# Designing a binder for a tail fiber assembly protein

The target is the tail fiber assembly protein from the Rhizobium/Agrobacterium group.

Target sequence: MKSALVKNGAIDTISFEPQKKPWIDVADDVFAGFVKDGTGWKAPPSEPVAVDDYQHAIQRLVDEKASARRYNSGDALASYVASTVPAWKAEAEAFVAWRDAVWQYAYAELAKVQAEARDQPSIADFLLELPEIVWPNS

Starting binder sequence: GRRWRKFRVLVEDDDGRIQSFIVVIGRDGEPLIRKSPNRRRPYEEDFEEEDDSPEMRRLMRKVHRYFEEYREFLRRRRR

Folding the sequences together gives this model.
Amino acid sequence: MKSALVKNGAIDTISFEPQKKPWIDVADDVFAGFVKDGTGWKAPPSEPVAVDDYQHAIQRLVDEKASARRYNSGDALASYVASTVPAWKAEAEAFVAWRDAVWQYAYAELAKVQAEARDQPSIADFLLELPEIVWPNS
Amino acid sequence: GRRWRKFRVLVEDDDGRIQSFIVVIGRDGEPLIRKSPNRRRPYEEDFEEEDDSPEMRRLMRKVHRYFEEYREFLRRRRR
Repeated sequence: MKSALVKNGAIDTISFEPQKKPWIDVADDVFAGFVKDGTGWKAPPSEPVAVDDYQHAIQRLVDEKASARRYNSGDALASYVASTVPAWKAEAEAFVAWRDAVWQYAYAELAKVQAEARDQPSIADFLLELPEIVWPNS
Repeated sequence: GRRWRKFRVLVEDDDGRIQSFIVVIGRDGEPLIRKSPNRRRPYEEDFEEEDDSPEMRRLMRKVHRYFEEYREFLRRRRR
């Protein structure tokens, strides 16, 4: 059993301790952000996912790939395309080609969604569609 | 001295969108978990973390369990 403070028809704050009015008691499966649904509560309806949300998720994936190779960021790795160290240069070139392919795919699919040629995917599903990077041999 | 902990927790919902919460743990109080805007505001508060006491560890376990239950709830809803 938890206590909740309600604001604008939604659970604003959860406390594990009993609380005075205007707090109410809620079931253990009610969480902050839930909205009123008849006599109970439900997870809030999904808001439309914006283009910016996809862009941020893609950029995070791009940076994660660079970090997995021990570079500080995607931009840092990309800067090594002119490196005099052959291993760094080879990785940077593969990364840049992959990053370009990722964004080209993303913009092509955005155009299809805008033209109603495909349904808008979830961010999670869309990330699974992206090309995978192949790192050069050391 | 008197210490408290305030930090942000991010949870991916069933639509892939990031949900944001603020957790406040005071020395003399139980954790409070508040829904915050999904997008960070430019002037969002900084979080401070300075208390490693047994009491703070107990309160953090409650917070951890709460969010694990929330993630479990979301997984069940996707089925």

Every structure described here is a computed model and every verdict on binding is a prediction, with no experiment behind either.

## The first strand and the end of the helix

The first trial paired Glu12 to Arg with Phe73 to Gly. Glu12, on the binder's first strand, only grazed the target's Ala124. Phe73, near the end of the binder's helix, lay against the target's Phe31 and Phe34. After these edits, the predicted affinity for the target was much lower, and the starting design stayed in place. The model could not place the variant reliably, so its contacts cannot be read. Glycine has no side chain to offer two phenylalanines, which may account for much of the loss.

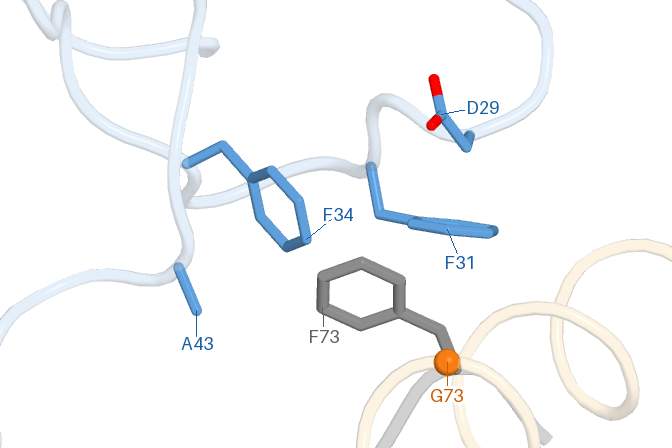
Phe73 to Gly near the target's Asp29, Phe31, Phe34 and Ala43, with the old side chain in gray, the new one in orange and the target's residues in blue, laid onto the earlier design's pose. In every panel, a dashed line is a polar contact in that particular model; a bond that most other predictions lack is treated as absent in the text.

## The start of the third strand

The next trial made two neighboring edits on the binder's third strand: Glu30 to Asn and Pro31 to Ile. Glu30 sat against the target's Glu17, a like charge, while Pro31 touched the target's Phe16. The binder with both edits was predicted to be a stronger hit, and it became the working design. Asn30 hydrogen-bonded to the target's Ser15 and to the backbone of Glu17. Ile31 kept the Phe16 contact and added a backbone-to-backbone hydrogen bond with it. Relief from the clash of negative charges probably helped, though the two edits cannot be separated.

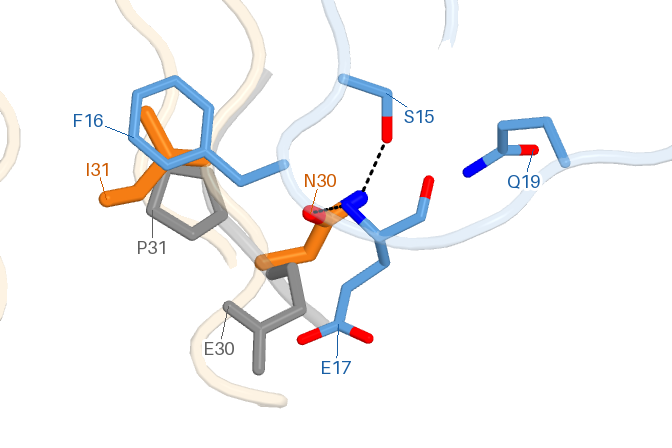
Glu30 to Asn and Pro31 to Ile, with the target's Ser15, Phe16, Glu17 and Gln19.

## The loop and the helix end

This trial combined Arg40 to His, in a loop with no steady target contact, with Phe73 to Met, where the phenylalanine touched the target's Phe31 and Phe34. Were the binder to take on both edits, the expected result would be an improvement in binding, so both were carried forward. His40 still touched nothing steadily. Met73 kept only Phe34, and the binder's Tyr70 lost its own contact with Phe34. The contacts do not explain the gain.

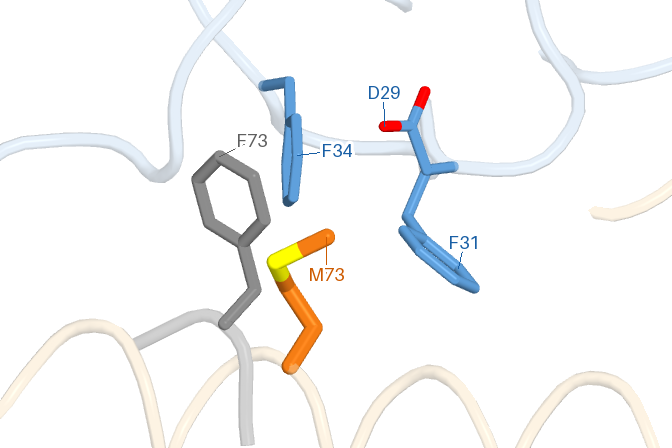
Phe73 to Met, with the target's Asp29, Phe31 and Phe34.

## The middle of the helix and the nearby loops

The following trial joined His40 to Tyr with Tyr66 to Leu. Tyr66, mid-helix, rested on the target's Phe16 and Phe31 and hydrogen-bonded to the backbone of Ala32. Taken together, the edits gave a variant predicted to bind far less tightly than the working design, which was kept. Tyr40 merely brushed the target's Asp52. Leu66 held on to Phe16 alone, and the binder's Glu69 also came away from Phe31. Leucine has neither a ring nor a hydroxyl, a likely part of the loss.

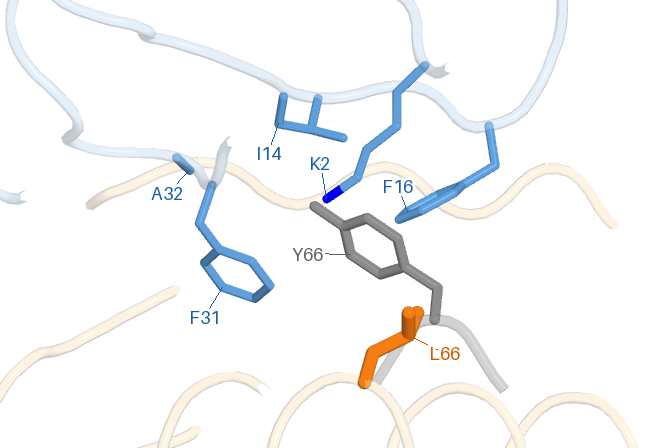
Tyr66 to Leu, with the target's Lys2, Ile14, Phe16, Phe31 and Ala32.

Tyr66 to Leu came up again, now with Asp15 to Val. Asp15, in a loop, lightly touched the target's Ser46, Ser122, Ile123 and Ala124. After the two edits, the predicted affinity was again much lower, and the working design stood. Val15 settled against the target's Val49, but Leu66 once more reached only Phe16. The same shortfall beside a different partner points to position 66, though Asp15 to Val may have contributed.

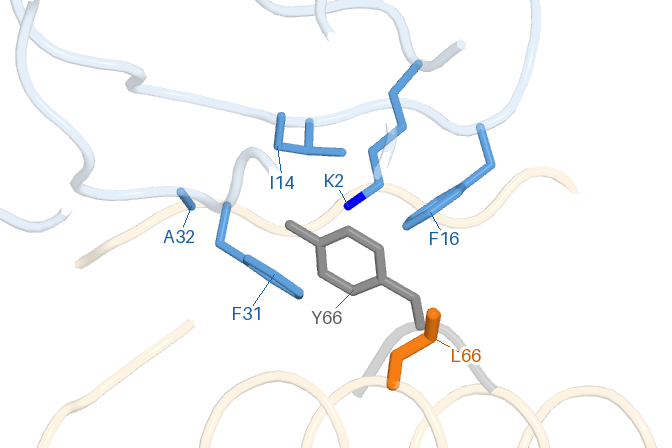
Tyr66 to Leu, with the target's Lys2, Ile14, Phe16, Phe31 and Ala32.

Another trial set His40 to Tyr beside Lys62 to Glu. His40 had no steady contact, and Lys62, on the helix, just skimmed the target's Phe16. The binder with this pair was predicted to be a comparable hit, and the working design was retained. Tyr40 found no steady partner and Glu62 still only skimmed Phe16. Such slight contact probably explains why even a reversed charge mattered little.

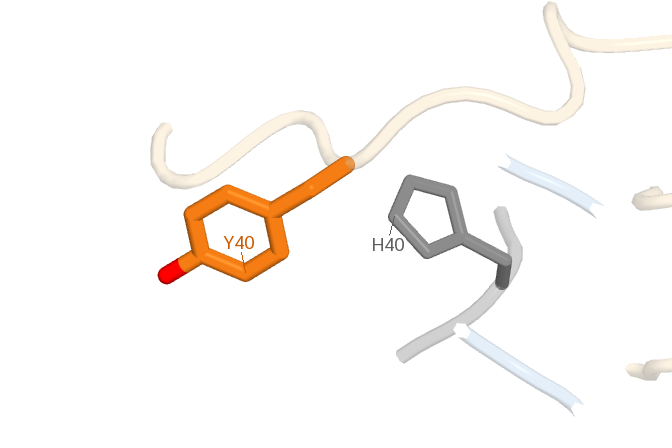
His40 to Tyr, with the old binder laid onto the new pose and no target residue close enough to be drawn.

## The second and third strands

Next came Ile33 to Lys with Arg41 to Val. Ile33, on the third strand, shared a backbone-to-backbone hydrogen bond with the target's Ile14 and lay on Phe16; Arg41, in a loop, had no steady contact. Were the binder to take on these edits, the predicted result would be a large loss of binding, and neither was kept. The pose shifted. Lys33 gave up both contacts for glancing ones with the target's Asp12 and Ala32, and Asn30 lost its hold on Glu17. A charged lysine probably suits this nonpolar spot poorly.

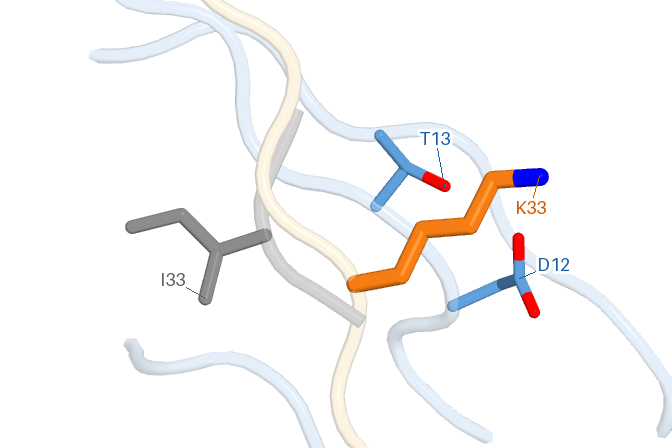
Ile33 to Lys, with the target's Asp12 and Thr13 and the old binder laid onto the new pose.

The next trial held Phe21 to Met and Lys35 to Arg. Phe21, on the second strand, sat on the target's Ala32. Lys35, on the third, touched Ala32 and Gly33 and made a backbone-to-backbone hydrogen bond with Asp12. Taken together, the edits were expected to bind less tightly than the working design, which remained. Met21 scarcely touched Ala32; Arg35 kept its side-chain contacts but lost the backbone bond. Since lysine and arginine carry the same charge, charge is an unlikely cause.

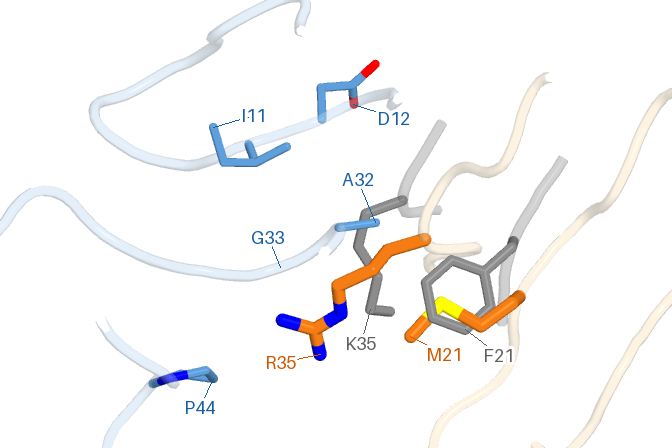
Phe21 to Met and Lys35 to Arg, with the target's Ile11, Asp12, Ala32, Gly33 and Pro44.

Asn30 to Thr was then tried with Lys62 to Met. Asn30 hydrogen-bonded to the target's Ser15 and to the backbones of Phe16 and Glu17; Lys62 skimmed Phe16. After these edits, the predicted affinity was lower, and the working design was unchanged. Thr30 did no more than graze Glu17, while Met62 gained a firmer contact with Phe16. Threonine is shorter and lacks asparagine's amide, which may be why the hydrogen bonds vanished.

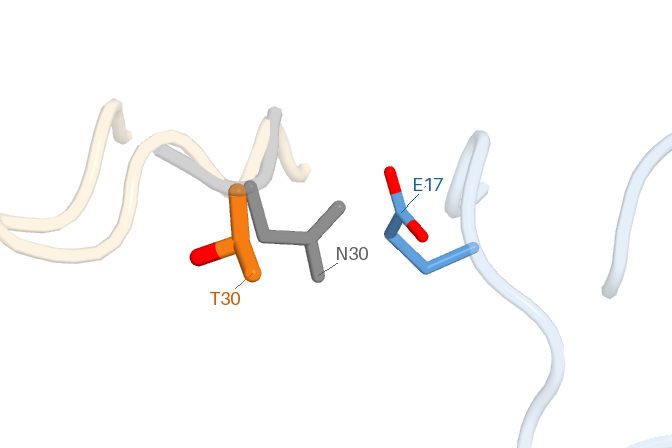
Asn30 to Thr, with the target's Glu17 and the old binder laid onto the new pose.

## Where the third strand meets the helix

This trial linked Ile33 to Leu with Tyr66 to His. Ile33 had its backbone bond to the target's Ile14 and its contact with Phe16; Tyr66 touched Phe16 and Phe31 and bonded to Ala32's backbone. The binder with both was predicted to be a far weaker hit, and they were dropped. Leu33 kept the old contacts and added one with Ile14. His66 stayed on both phenylalanines but lost the Ala32 bond. Histidine's smaller, more polar ring may fit less well here.

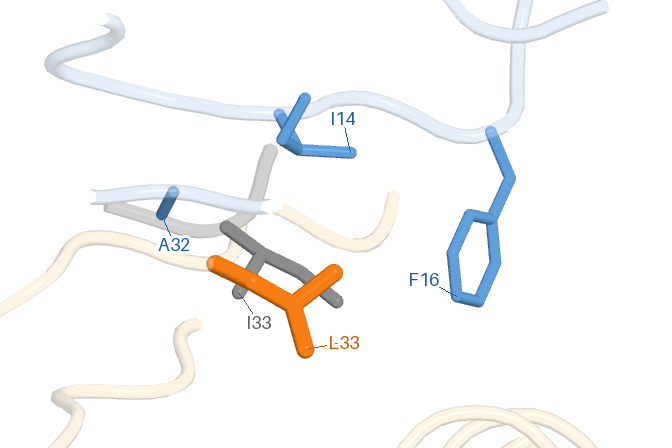
Ile33 to Leu, with the target's Ile14, Phe16 and Ala32.

Then Arg17 to Ser was joined with Tyr66 to Lys. Arg17, on the second strand, hydrogen-bonded to the backbone of the target's Glu47 and lay on Val49; Tyr66 had the contacts just described. Were the binder to take on this pair, the modelled result would be a large loss of binding, so the working design carried on. Ser17 only brushed Glu47 and Val49, and Lys66 kept Phe16 alone. Both replacements gave up reach or aromatic surface, a plausible cause.

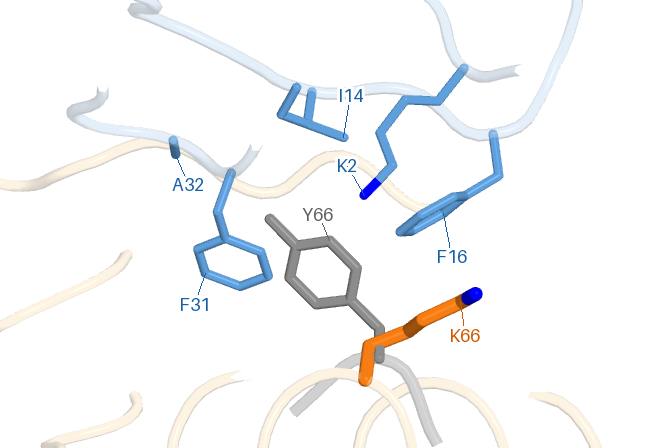
Tyr66 to Lys, with the target's Lys2, Ile14, Phe16, Phe31 and Ala32.

Two adjacent edits followed, Leu32 to Met and Ile33 to Met. Leu32 touched the target's Thr13 and Ser15; Ile33 held Ile14 and Phe16. Taken together, they were predicted to bind less tightly than the working design, which was kept. Met32 exchanged Ser15 for Trp23, and Met33 retained its contacts while adding one with Ile14. Next door, however, Asn30 and Ile31 lost their hydrogen bonds to the target's backbone, a possible reason for the decline.

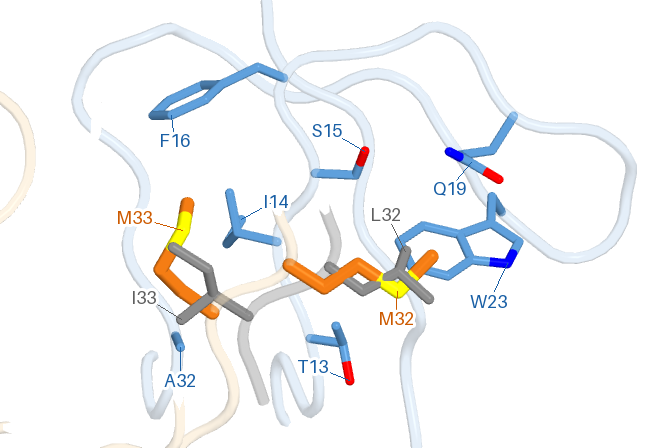
Leu32 to Met and Ile33 to Met, with the target's Thr13, Ile14, Ser15, Phe16, Gln19, Trp23 and Ala32.

## The outer helix face and the third strand

Arg41 to Gln was tested with Glu69 to Arg. Arg41 had no steady contact, and Glu69, on the helix, touched the target's Phe31. After both edits, the predicted affinity was about the same, and the working design was not replaced. Gln41 stayed free. Arg69 kept Phe31 and met Asp28, though it came near the like-charged Lys2. Attraction to Asp28 may have offset that repulsion.

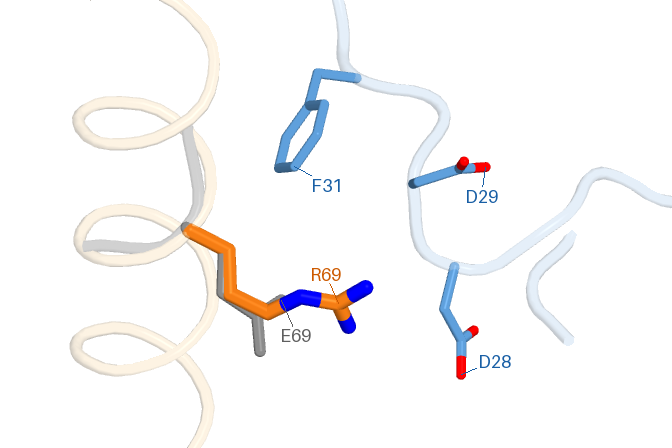
Glu69 to Arg, with the target's Asp28, Asp29 and Phe31 and the old binder laid onto the new pose.

The next pair was Ile31 to Met and Lys35 to Phe. Ile31 touched the target's Phe16 and shared a backbone bond with it; Lys35 did the same with Asp12, besides touching Ala32 and Gly33. The binder with both was predicted to be a far weaker hit, and neither was adopted. Met31 and Phe35 kept all these contacts, but Asn30 lost its bonds to the backbones of Phe16 and Glu17. Removing a positive charge near Asp12 may also have hurt.

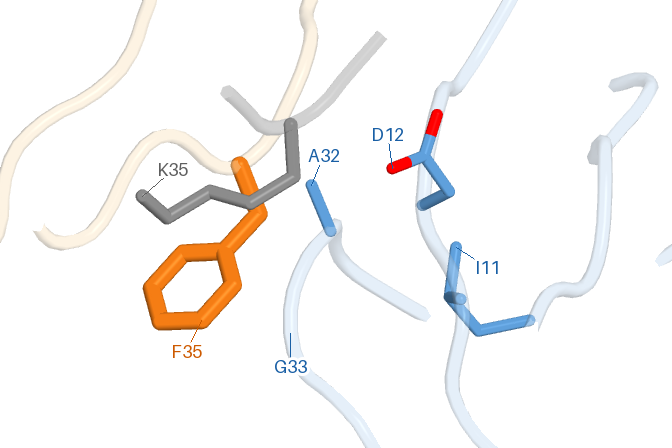
Lys35 to Phe, with the target's Ile11, Asp12, Ala32 and Gly33.

Ile31 to Pro was then combined with Tyr66 to Asn. Ile31 had its contact and backbone bond with the target's Phe16, and Tyr66 its contacts with Phe16, Phe31 and Ala32. Were the binder to take on these edits, a loss of binding would be expected, and the working design held. Pro31 still touched Phe16 without the backbone bond; Asn66 kept both phenylalanines but not the Ala32 bond. Asparagine's lack of a ring probably counted against it.

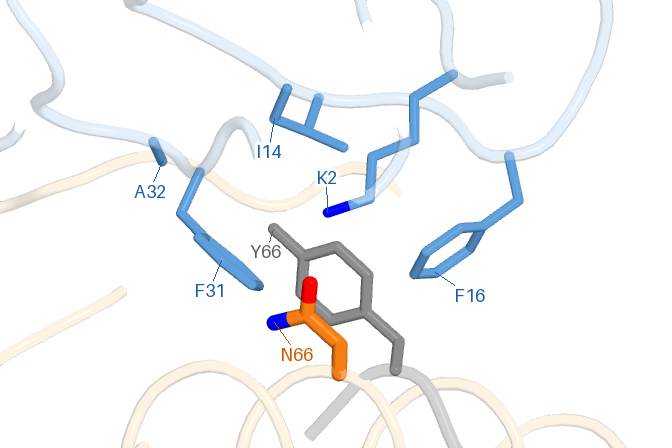
Tyr66 to Asn, with the target's Lys2, Ile14, Phe16, Phe31 and Ala32.

## The edge loop, the second strand and the helix

Asp15 to Met came with Phe21 to Ile. Asp15 made only light contacts with the target, and Phe21 sat on Ala32. Taken together, the edits were predicted to bind less tightly than the working design, which stayed. Met15 pressed on the target's Ser46 and Val49, but Ile21 had no steady contact, and Lys35 lost its backbone bond to Asp12. Isoleucine is smaller than phenylalanine, which may explain the lost contact with Ala32.

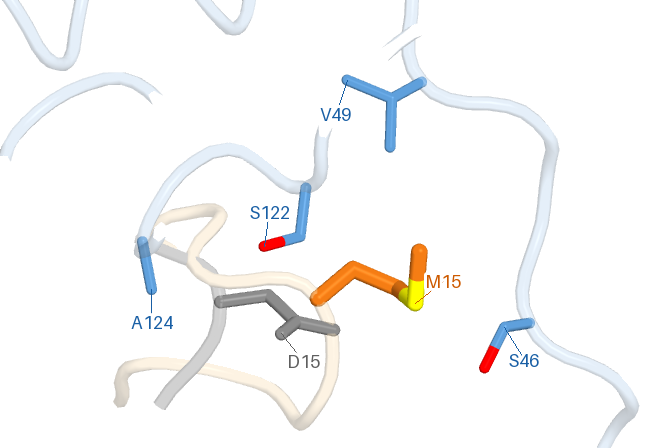
Asp15 to Met, with the target's Ser46, Val49, Ser122 and Ala124.

Glu12 to Arg returned, this time with Tyr66 to Trp. Glu12 now had no steady contact, and Tyr66 had its usual three partners. After these edits, the predicted affinity was about the same, so the working design did not change. Arg12 touched nothing steadily. Trp66 lay on the target's Phe16, Phe31 and Ala32, without the hydrogen bond. Its large aromatic surface may have made up for that.

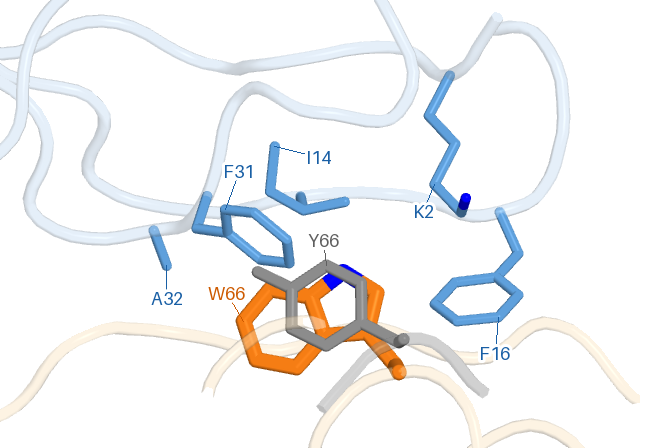
Tyr66 to Trp, with the target's Lys2, Ile14, Phe16, Phe31 and Ala32.

Tyr66 to Arg was tried with Glu69 to Asp, which shortened a side chain resting on the target's Phe31. Tyr66 again began with Phe16, Phe31 and the Ala32 backbone. The binder with both was predicted to be a far weaker hit, and the pair was discarded. Arg66 kept only Phe16, and Asp69 barely met Phe31. Trading an aromatic ring for a charge probably contributed.

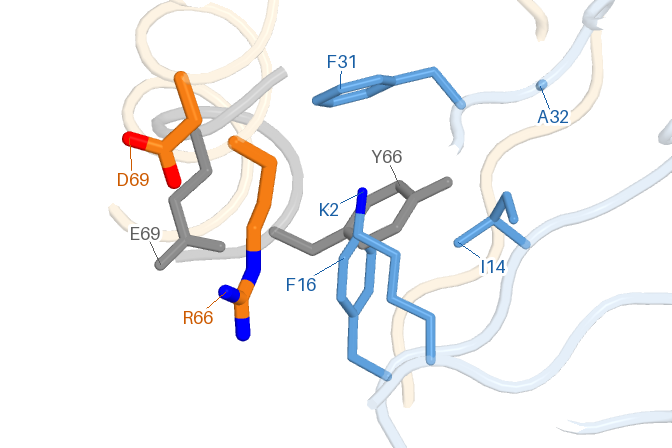
Tyr66 to Arg and Glu69 to Asp, with the target's Lys2, Ile14, Phe16, Phe31 and Ala32.

Asn30 to Glu and Met73 to Phe restored two starting residues. Asn30 held Ser15, Phe16 and Glu17 of the target; Met73 touched Phe34. Were the binder to take on both, the predicted result would be a loss of binding, and the working design remained. Glu30 hydrogen-bonded only to the target's Gln19, while Phe73 touched both Phe31 and Phe34. Glutamate's negative charge near Glu17 is a likely handicap.

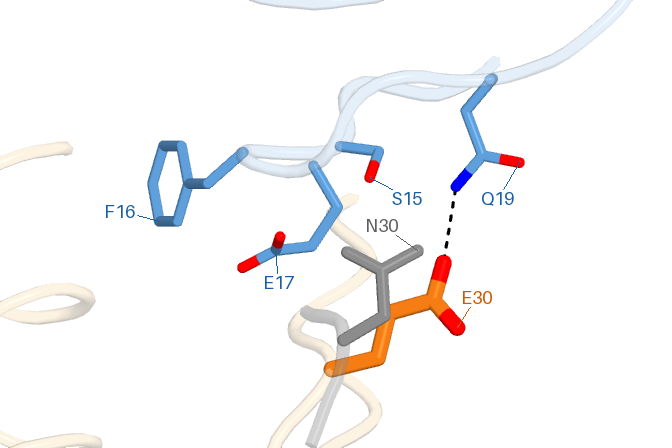
Asn30 to Glu, with the target's Ser15, Phe16, Glu17 and Gln19.

The best design overall was therefore the start with Glu30 to Asn, Pro31 to Ile, Arg40 to His and Phe73 to Met. It was predicted to bind far better than the starting design.

Final binder sequence: GRRWRKFRVLVEDDDGRIQSFIVVIGRDGNILIRKSPNRHRPYEEDFEEEDDSPEMRRLMRKVHRYFEEYREMLRRRRR

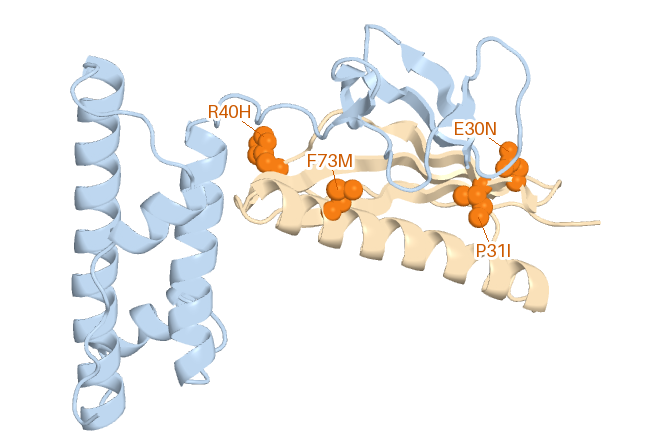
The whole final complex, with the target in pale blue, the binder in pale orange and the side chains that differ from the start as orange spheres.

## What this target wants from a binder

The predictions favor a third strand that pairs with the target's edge from Asp12 to Phe16, backed by a helix that covers Phe16, Phe31 and Phe34.

At position 30, they favor asparagine, which is neutral and able to hydrogen-bond; threonine and glutamate both came out worse, each alongside another edit. At 31 and 33, isoleucine was the best residue tried. Lysine at 33 looks especially risky, and even nonpolar swaps there fared badly in company. Lysine at 35 and phenylalanine at 21 also seem worth keeping, though neither was tested alone.

Position 66 wants a large aromatic side chain. Tyrosine and tryptophan served about equally well, while every variant with leucine, histidine, lysine, asparagine or arginine did worse. At 73, the predictions lean toward methionine over phenylalanine and advise against glycine, with partner edits clouding both points. Positions 12, 40, 41 and 62 looked tolerant in at least one pairing, so they are better places for change than the strand and aromatic contacts.